# Mutating an antibody Fv against a DUF192 domain-containing protein

The target is a DUF192 domain-containing protein from the Terrabacteria group: MKEYYLLLGNKKIKIKKASKFLQRLIGLIGKKEFNYGLLFNNCNSIHTFFMRTEIDIIAFDNDNKIIYFKSKVPKNKILKIKNNLKDTSIIELPSNTIKNLNIGDKLTFKSK

The starting Fv, numbered sequentially along each chain: VH: QVQLLESGAELARPGASVKLSCKASGYTFTSFIMQWVRQRPGQGLEWIGAILTYSGDTRYSQKFKGKATLTADTSSSTASMQLSSLASEDSAVYYCARGDYYLDYWGQGTSVTVSS VL: DIQMTQSPSSLSASLGGKVTITCKANQDIYEFIAWYQHKPGKGPRLLIYYADELQSGISSRFSGSGSGRDYSFSISNLEPEDAATYYCLQIYTGDKTFGGGTKLEIK

Modelled complex:
């Protein structure tokens, strides 16, 4: 398993690549907190069905440019990103992780 | 191809319970929510509830809490619904359907008849 | 709870014609709506999702539109096989809600 870190301002957030199985695992265990983000490549929609808490999300394109973000996404909702599926990735983050982002900013990932 | 095969017709007396099954094939069972929907004679479609097949976590329509119990067996790729304390108004066709958002594949329906 | 009011409850139309069915939600659902065809003895069939996206393998004679609370579904160039009951479904929340249905007869 390859581990990445997302740099957000002066913070470093551990990112795990998600499969459909790993996505289900996080939603299934019902934990209200996790200290890492989940990255879904080729994904332009998410839902918070069965979630126990709010989450933050960032969507970005293949050039790592932010195309959408939202803090405190409510439980039991669906969101769709208006962008081509093959050119869209989504990161799910712990609530209140996002601060001072702008559309078009380039995300920086750092390998361990 | 994706296929949802539902169990056969049920005939039951009032007060009894029945368990309906929905066997999935052609996709990874644990990657999708399984939903349950019913249609009473001459009526529209009604959503019953949903199960996250990986964990067994469930959500129910308020109307069906206490009536329906959803389970999933990942080893057999089978979702099941138990209907308890059957009454005549529970006579309907019951469908399983796959999907987290929209329901893209449906079973053929299981008829349940409750007669005194 | 989200409620979907579907109209009309039934309608009759001629071959080759066009029909339009509407669903109105009691709150905004942000284009998170799907449309289904249901024939007796079969499971429902998905036609349209996300208000206007055509499901793979479904004829372009079927179309959807709308925003906010107001959504429409249309069938053009009606064929005999289009005789069925049609339902909208809100998919904005995990608690799915169907419209009341529209029975379409072809004359």
């Amino acid at each position: 398993m390859k581990e990445y870190y997302l740099l957000l301002g002066n913070k470093k957030i551990k990112i795990k690549k998600a499969s459909k199985f790993l996505q289900r695992l996080i939603g299934l265990i019902g934990k209200k907190e996790f200290n890492y983000g989940l990255l879904f490549n080729n994904c332009n929609s998410i839902h918070t069905f069965f979630m126990r808490t709010e989450i933050d999300i960032i969507a970005f394109d293949n050039d790592n440019k932010i195309i959408y973000f939202k803090s405190k996404v409510p439980k039991n909702k669906i969101l769709k990103i208006k962008n081509n599926l093959k050119d869209t990735s989504i990161i799910e983050l712990p609530s209140n992780t996002i601060k001072n982002l702008n559309i078009g900013d380039k995300l920086t990932f750092k390998s361990k | 191809q994706v296929q949802l095969l539902e169990s056969g017709a049920e005939l039951a007396r009032p007060g009894a319970s029945v368990k309906l099954s929905c066997k999935a094939s052609g996709y990874t069972f644990t990657s999708f929510i399984m939903q349950w929907v019913r249609q009473r004679p001459g009526q529209g479609l009604e959503w019953i509830g949903a199960i996250l097949t990986y964990s067994g976590d469930t959500r129910y329509s308020q109307k069906f809490k206490g009536k329906a119990t959803l389970t999933a067996d990942t080893s057999s790729s089978t979702a099941s619904m138990q209907l308890s304390s059957l009454a005549s108004e529970d006579s309907a066709v019951y469908y399983c359907a796959r999907g987290d958002y929209y329901l893209d594949y449906w079973g053929q329906g299981t008829s349940v008849t409750v007669s005194s | 709870d989200i409620q979907m009011t579907q109209s009309p409850s039934s309608l009759s139309a001629s071959l080759g014609g066009k029909v339009t069915i509407t669903c109105k939600a009691n709150q905004d659902i942000y284009e998170f709506i799907a449309w289904y065809q249901h024939k007796p003895g079969k499971g429902p069939r998905l036609l349209i999702y996300y208000a206007d996206e055509l499901q793979s393998g479904i004829s372009s004679r079927f179309s959807g539109s709308g925003s906010g609370r107001d959504y429409s579904f249309s069938i053009s160039n009606l064929e005999p096989e289009d005789a069925a009951t049609y339902y909208c479904l809100q998919i904005y929340t995990g608690d799915k809600t169907f419209g009341g249905g529209t029975k379409l007869e072809i004359k």

All structures and binding outcomes here are computed predictions, not laboratory measurements.

## Step 1

VH Leu52→Met with VH Asp57→Leu is predicted to be unfavorable for binding. Both original residues rest against target Phe50, while Leu52 also touches target Arg24 and Asp57 forms a salt bridge with target Arg52. Leucine cannot keep that charge pair, which may contribute, but the variant has no reliable pose to inspect. The starting design stays.

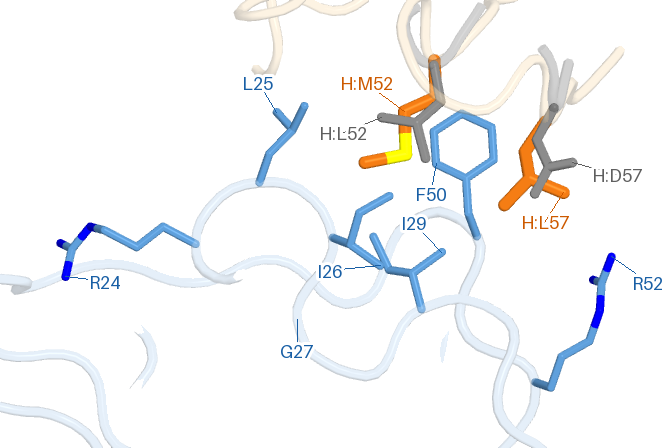
VH Leu52→Met and Asp57→Leu near target Arg24, Phe50 and Arg52, with old side chains gray, new ones orange and target residues blue. Only one of the repeated predictions is pictured each time, with dashes for its possible hydrogen bonds; the text counts only contacts that most of the models share.

## Step 2

The variant with VH Leu52→Ile and VH Tyr101→His is expected to lose affinity and is dropped. Tyr101, in CDR-H3, hydrogen-bonds to target Ser45 and lies against His47, Phe49 and Ile78. The smaller, more polar histidine may cover this patch poorly, though the new geometry is uncertain and isoleucine's branching could also matter.

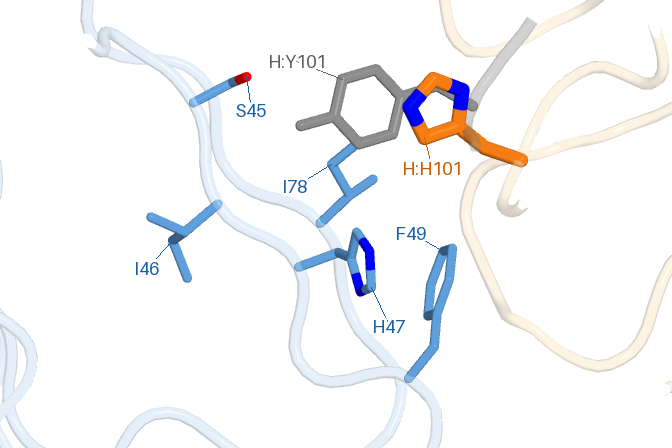
VH Tyr101→His beside target Ser45, His47, Phe49 and Ile78.

## Step 3

Combining VH Thr30→Tyr, VH Leu52→Ile and VL Phe32→Tyr is predicted to be highly detrimental to binding. Thr30 only grazes target Arg24, whereas Phe32 sits against target Ile78 and Lys80, where an added hydroxyl might not fit. Without a trustworthy pose the cause stays open, and none of the mutations is kept.

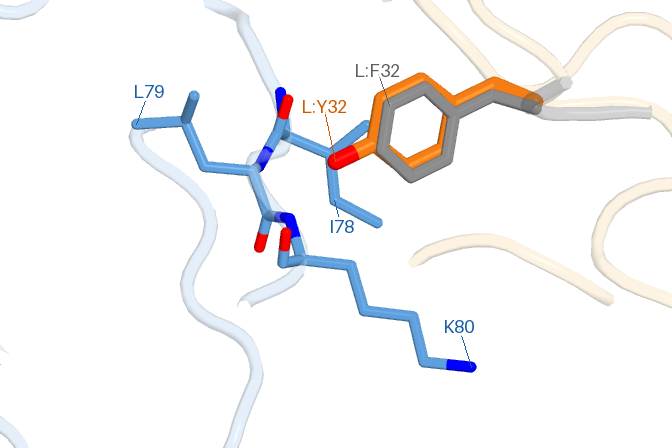
VL Phe32→Tyr, laid onto the earlier design's pose, near target Ile78 and Lys80.

## Step 4

Introduced into the starting design, VL Phe32→Tyr and VL Gly94→Ser produce a large loss in predicted binding. The backbone of Gly94 hydrogen-bonds to target Asn76, and a side chain could disturb that close approach. Tyr32 is again a suspect too. The variant cannot be placed with confidence and is discarded.

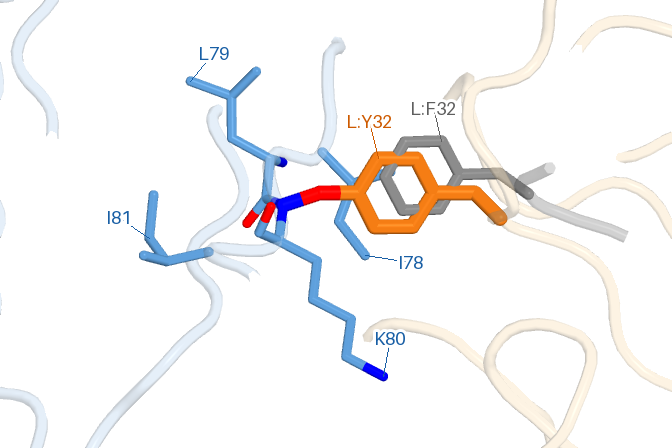
VL Phe32→Tyr beside target Ile78, Leu79 and Lys80.

## Step 5

VH Ser31→Tyr with VL Thr93→Ser is modelled as an affinity-enhancing change. Ser31 offers a backbone hydrogen bond to target Arg24, while Tyr31 lays its ring against Phe21 and Leu25 on a target helix. Covering these hydrophobic residues is a plausible source of the gain.

VL position 93 makes only marginal contact before and after, but its neighbors adjust: Gly94 now bonds backbone to backbone with target Asn76, and VL Asp95 gains a hydrogen bond to the same residue. Either mutation may therefore help, and both are carried forward.

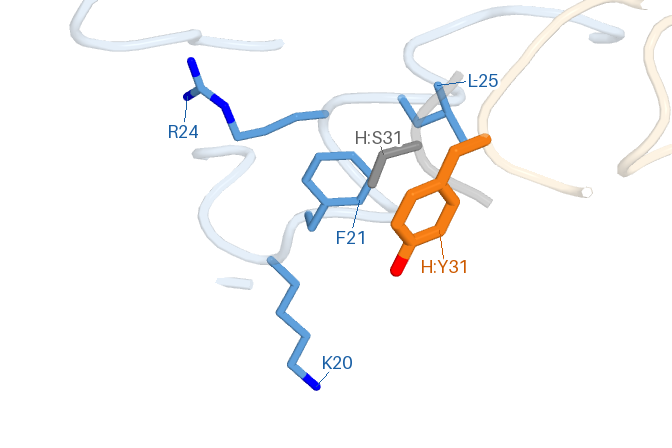
VH Ser31→Tyr near target Phe21, Arg24 and Leu25.

## Step 6

Here VH Thr58→Asp with VL Phe32→Ala raises predicted binding. Ala32 keeps contact with target Ile78 but gives up Lys80. Nearby, VL Tyr50 now reaches Ile78 and VL Glu53 regains its starting salt bridge with Lys80, so removing the ring may let its neighbors settle closer.

VH Tyr101 also picks up target Ile46, while VH Arg59 loses a hydrogen bond to target Asn76. Position 58 only brushes target Phe50 in either form. This becomes the best design so far.

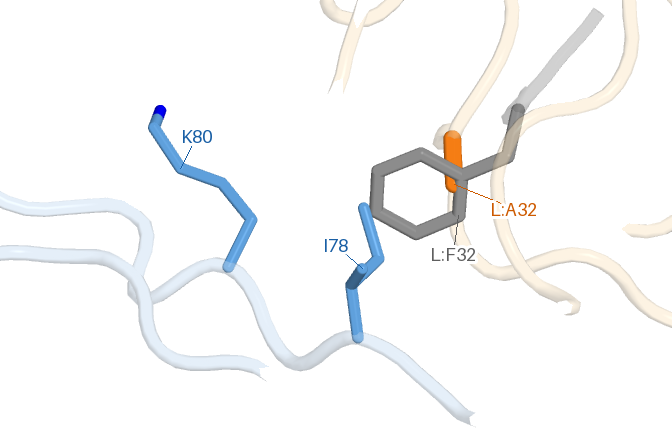
VL Phe32→Ala beside target Ile78 and Lys80.

## Step 7

VH Tyr31→Phe, VH Tyr101→Leu and VL Gly94→Glu together are computed to be strongly unfavorable. Phenylalanine could presumably keep Tyr31's current contacts with target Phe21 and Leu22. Leucine, however, lacks the ring and hydroxyl of Tyr101, which hydrogen-bonds to the target backbone at Ser45 and His47, and glutamate may crowd target Asn76. No dependable pose tests these ideas, and the set is rejected.

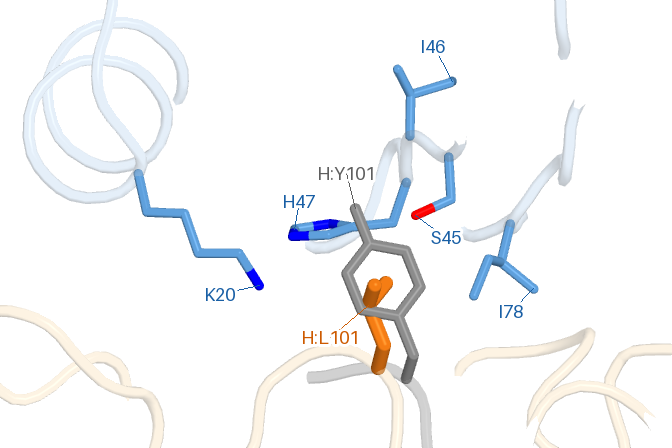
VH Tyr101→Leu near target Ser45, Ile46, His47 and Ile78.

## Step 8

The variant with VH Leu52→Ala and VL Tyr50→Phe is expected to roughly keep the affinity of the best design so far. Ala52 still touches target Phe50 but loses Ile29. VL Phe50 holds on to target Ile78 and Lys80 without tyrosine's hydrogen bond to Ser45, suggesting that the ring matters more than the hydroxyl. The pair is not adopted.

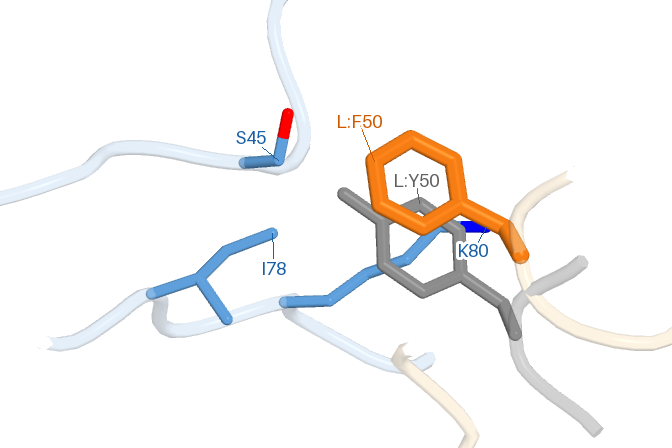
VL Tyr50→Phe beside target Ser45, Ile78 and Lys80.

## Step 9

VH Asp58→Met with VL Gly94→Tyr is predicted to be very detrimental and is set aside. Asp58 hardly meets the target, so suspicion falls on replacing the glycine, whose backbone pairs with target Asn76. A bulky ring could distort that loop, although the variant's placement is unresolved.

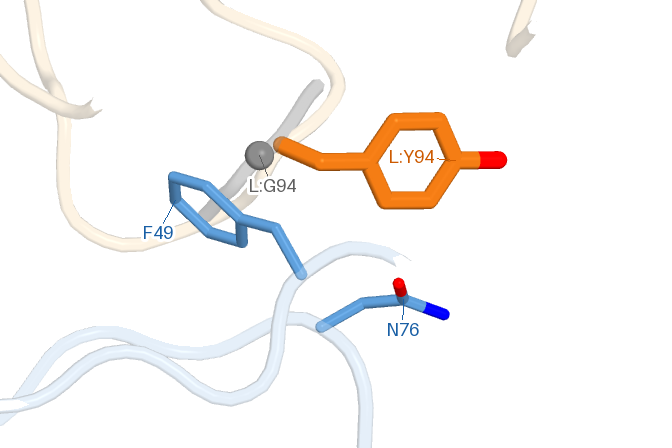
VL Gly94→Tyr near target Phe49 and Asn76.

## Step 10

Introduced into the best design so far, VH Leu52→Ser, VH Asp57→Ser and VL Tyr50→Ser produce a large computed loss in binding. The two VH residues normally cover target Phe50, and the VL ring covers target Ile78 and Lys80. Small polar serines probably strip packing from both patches at once. No credible pose emerges, and nothing is kept.

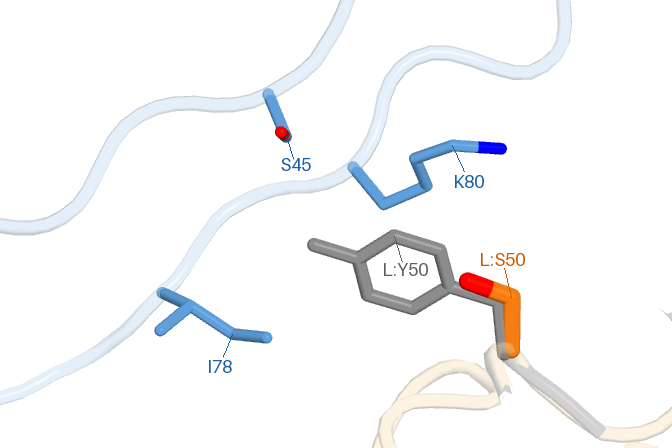
VL Tyr50→Ser, superimposed on the earlier design's pose, near target Ser45, Ile78 and Lys80.

## Step 11

VH Leu52→His with VH Tyr101→Phe is modelled as an affinity-reducing change. His52 retains leucine's contacts with target Ile29 and Phe50, though it is more polar. Phe101 still meets target Ile46, His47 and Ile78, but loses the Ser45 contact and the hydrogen bonds to the target backbone. The missing hydroxyl may explain the decline, but histidine could share the blame. Both are dropped.

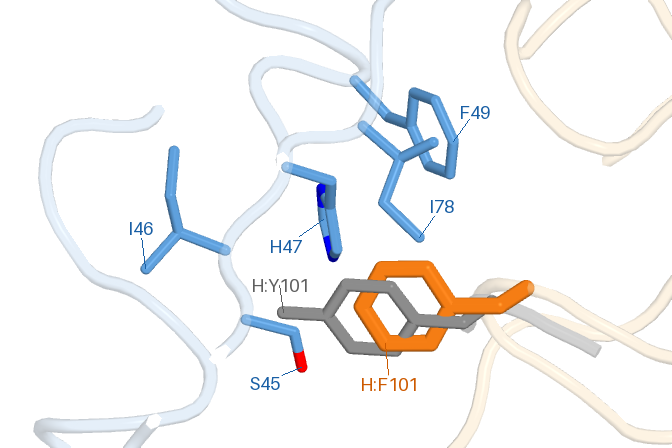
VH Tyr101→Phe beside target Ser45, Ile46, His47 and Ile78.

## Step 12

Here VH Tyr54→Leu with VL Glu53→Arg lowers predicted binding. Leu54 touches target Leu22 and Ile26 as tyrosine does. Arg53, however, replaces a salt bridge with a positive charge close to target Lys80, and VL Tyr50 loses contact with target Ile78. Repulsion is the likelier cause, and neither mutation is retained.

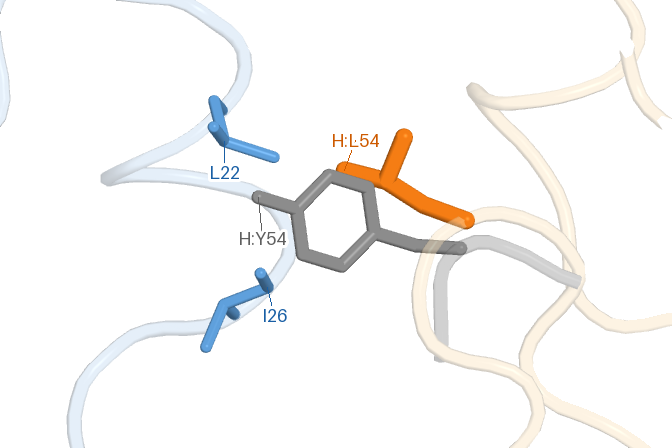
VH Tyr54→Leu near target Leu22 and Ile26.

## Step 13

VH Ala50→Leu with VH Asp58→Leu is strongly unfavorable in the prediction. Both original residues only skim target Phe50. Light contact need not mean spare room, and a leucine might crowd its neighbors, but the contacts do not explain the loss. The variant lacks a reliable pose and is discarded.

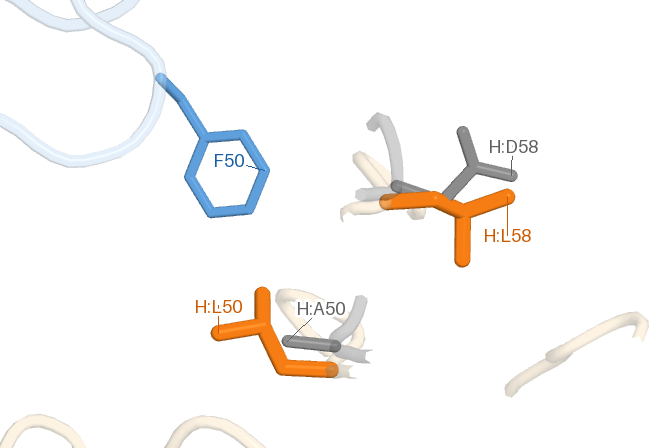
VH Ala50→Leu and Asp58→Leu beside target Phe50.

## Step 14

The variant with VH Asp58→Thr, VH Tyr102→Lys and VL Tyr50→Phe is expected to gain affinity. VL Phe50 trades the hydrogen bond to target Ser45 for packing against it, and keeps Ile78 and Lys80. The restored Thr58 stays peripheral, and position 102 has no steady target contact before or after.

Within CDR-H3, Asp100 gains a hydrogen bond to target His47 and packs against His47 and Phe49, while Tyr101 loses target Ile46 and His47. Lys102 may act indirectly by shifting this loop, but no mutation is tested alone. All three are carried forward.

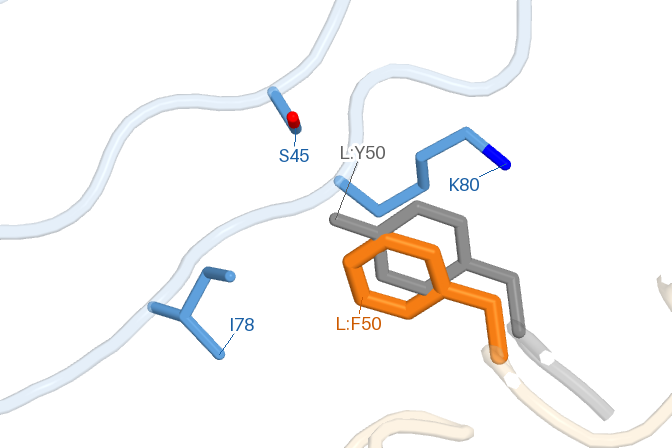
VL Tyr50→Phe near target Ser45, Ile78 and Lys80.

## Step 15

VH Ile33→Thr with VL Asp95→Val is predicted to be severely detrimental relative to the best design so far. Ile33 nestles against target Phe49 and Phe50, and Asp95 hydrogen-bonds to target Asn76. The pair seems to mismatch both sites, adding polarity beside aromatic rings and removing it beside an amide. Its pose is uncertain, and it is rejected.

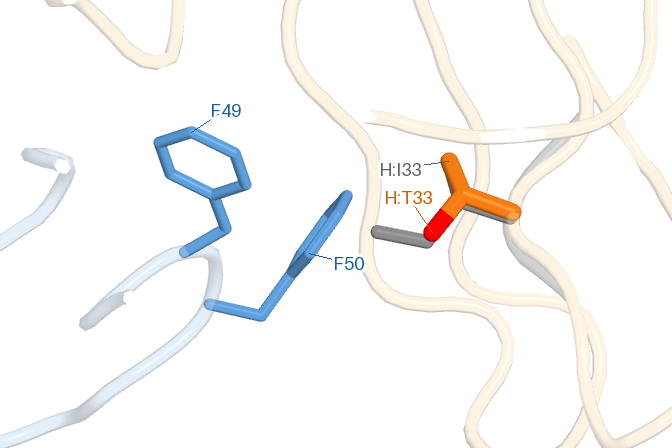
VH Ile33→Thr, laid onto the earlier design's pose, beside target Phe49 and Phe50.

## Step 16

Introduced into the best design so far, VH Leu52→Asp and VH Tyr101→Lys produce a large loss in modelled binding. Leu52 rests on target Phe50 and Tyr101 on target Ile78. Burying charges against these nonpolar residues is probably costly, though no convincing pose confirms it. Neither mutation is kept.

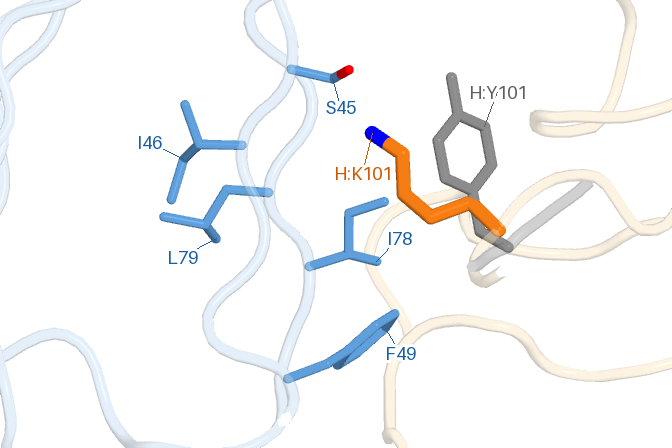
VH Tyr101→Lys, superimposed on the earlier design's pose, near target Ser45, Phe49 and Ile78.

## The final design and what the target wants

The best design overall comes from step 14. It carries VH Ser31→Tyr and Tyr102→Lys, plus VL Phe32→Ala, Tyr50→Phe and Thr93→Ser. It is predicted to bind far better than the start, with moderate confidence in the modelled interface.

Its sequence: VH: QVQLLESGAELARPGASVKLSCKASGYTFTYFIMQWVRQRPGQGLEWIGAILTYSGDTRYSQKFKGKATLTADTSSSTASMQLSSLASEDSAVYYCARGDYKLDYWGQGTSVTVSS VL: DIQMTQSPSSLSASLGGKVTITCKANQDIYEAIAWYQHKPGKGPRLLIYFADELQSGISSRFSGSGSGRDYSFSISNLEPEDAATYYCLQIYSGDKTFGGGTKLEIK

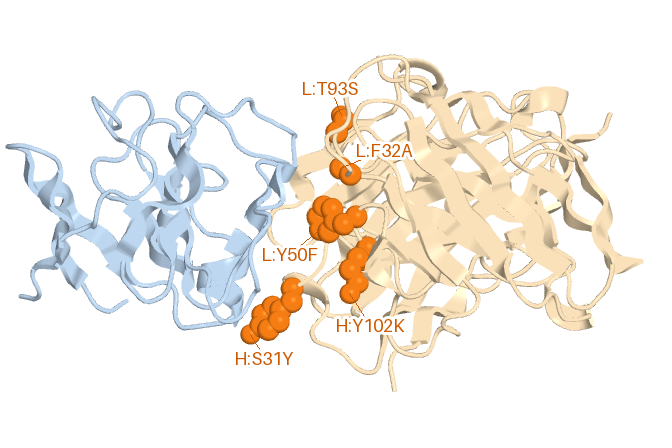
The whole final complex, with the target pale blue, the binder pale orange and side chains that differ from the start as orange spheres.

The predictions favor nonpolar cover for three target patches. Aromatic VH Tyr31 and Tyr54 meet the helical Phe21, Leu22, Leu25 and Ile26. VH Ile33 and Leu52, flanked by Asp57 and Arg59, cover the target's Phe49–Phe50 loop. VH Tyr101 and an aromatic ring at VL 50 lie on target Ile78, with a small residue accepted nearby at VL 32.

Around these patches, they favor matched polar partners. VL Glu53 and Glu31 pair with target Lys80 and Lys82, VH Asp100 bonds to target His47, and VH Arg59 and VL Asp95 bond to target Asn76. VL Tyr92 and Gly94 add backbone hydrogen bonds to target Ile78 and Asn76.

Because the mutations come in groups, the warnings are inferences. The predictions argue against replacing VL Gly94 or VH Tyr101, enlarging VL 32 or VH 50, placing a positive charge beside target Lys80, and turning the hydrophobic contacts polar or charged.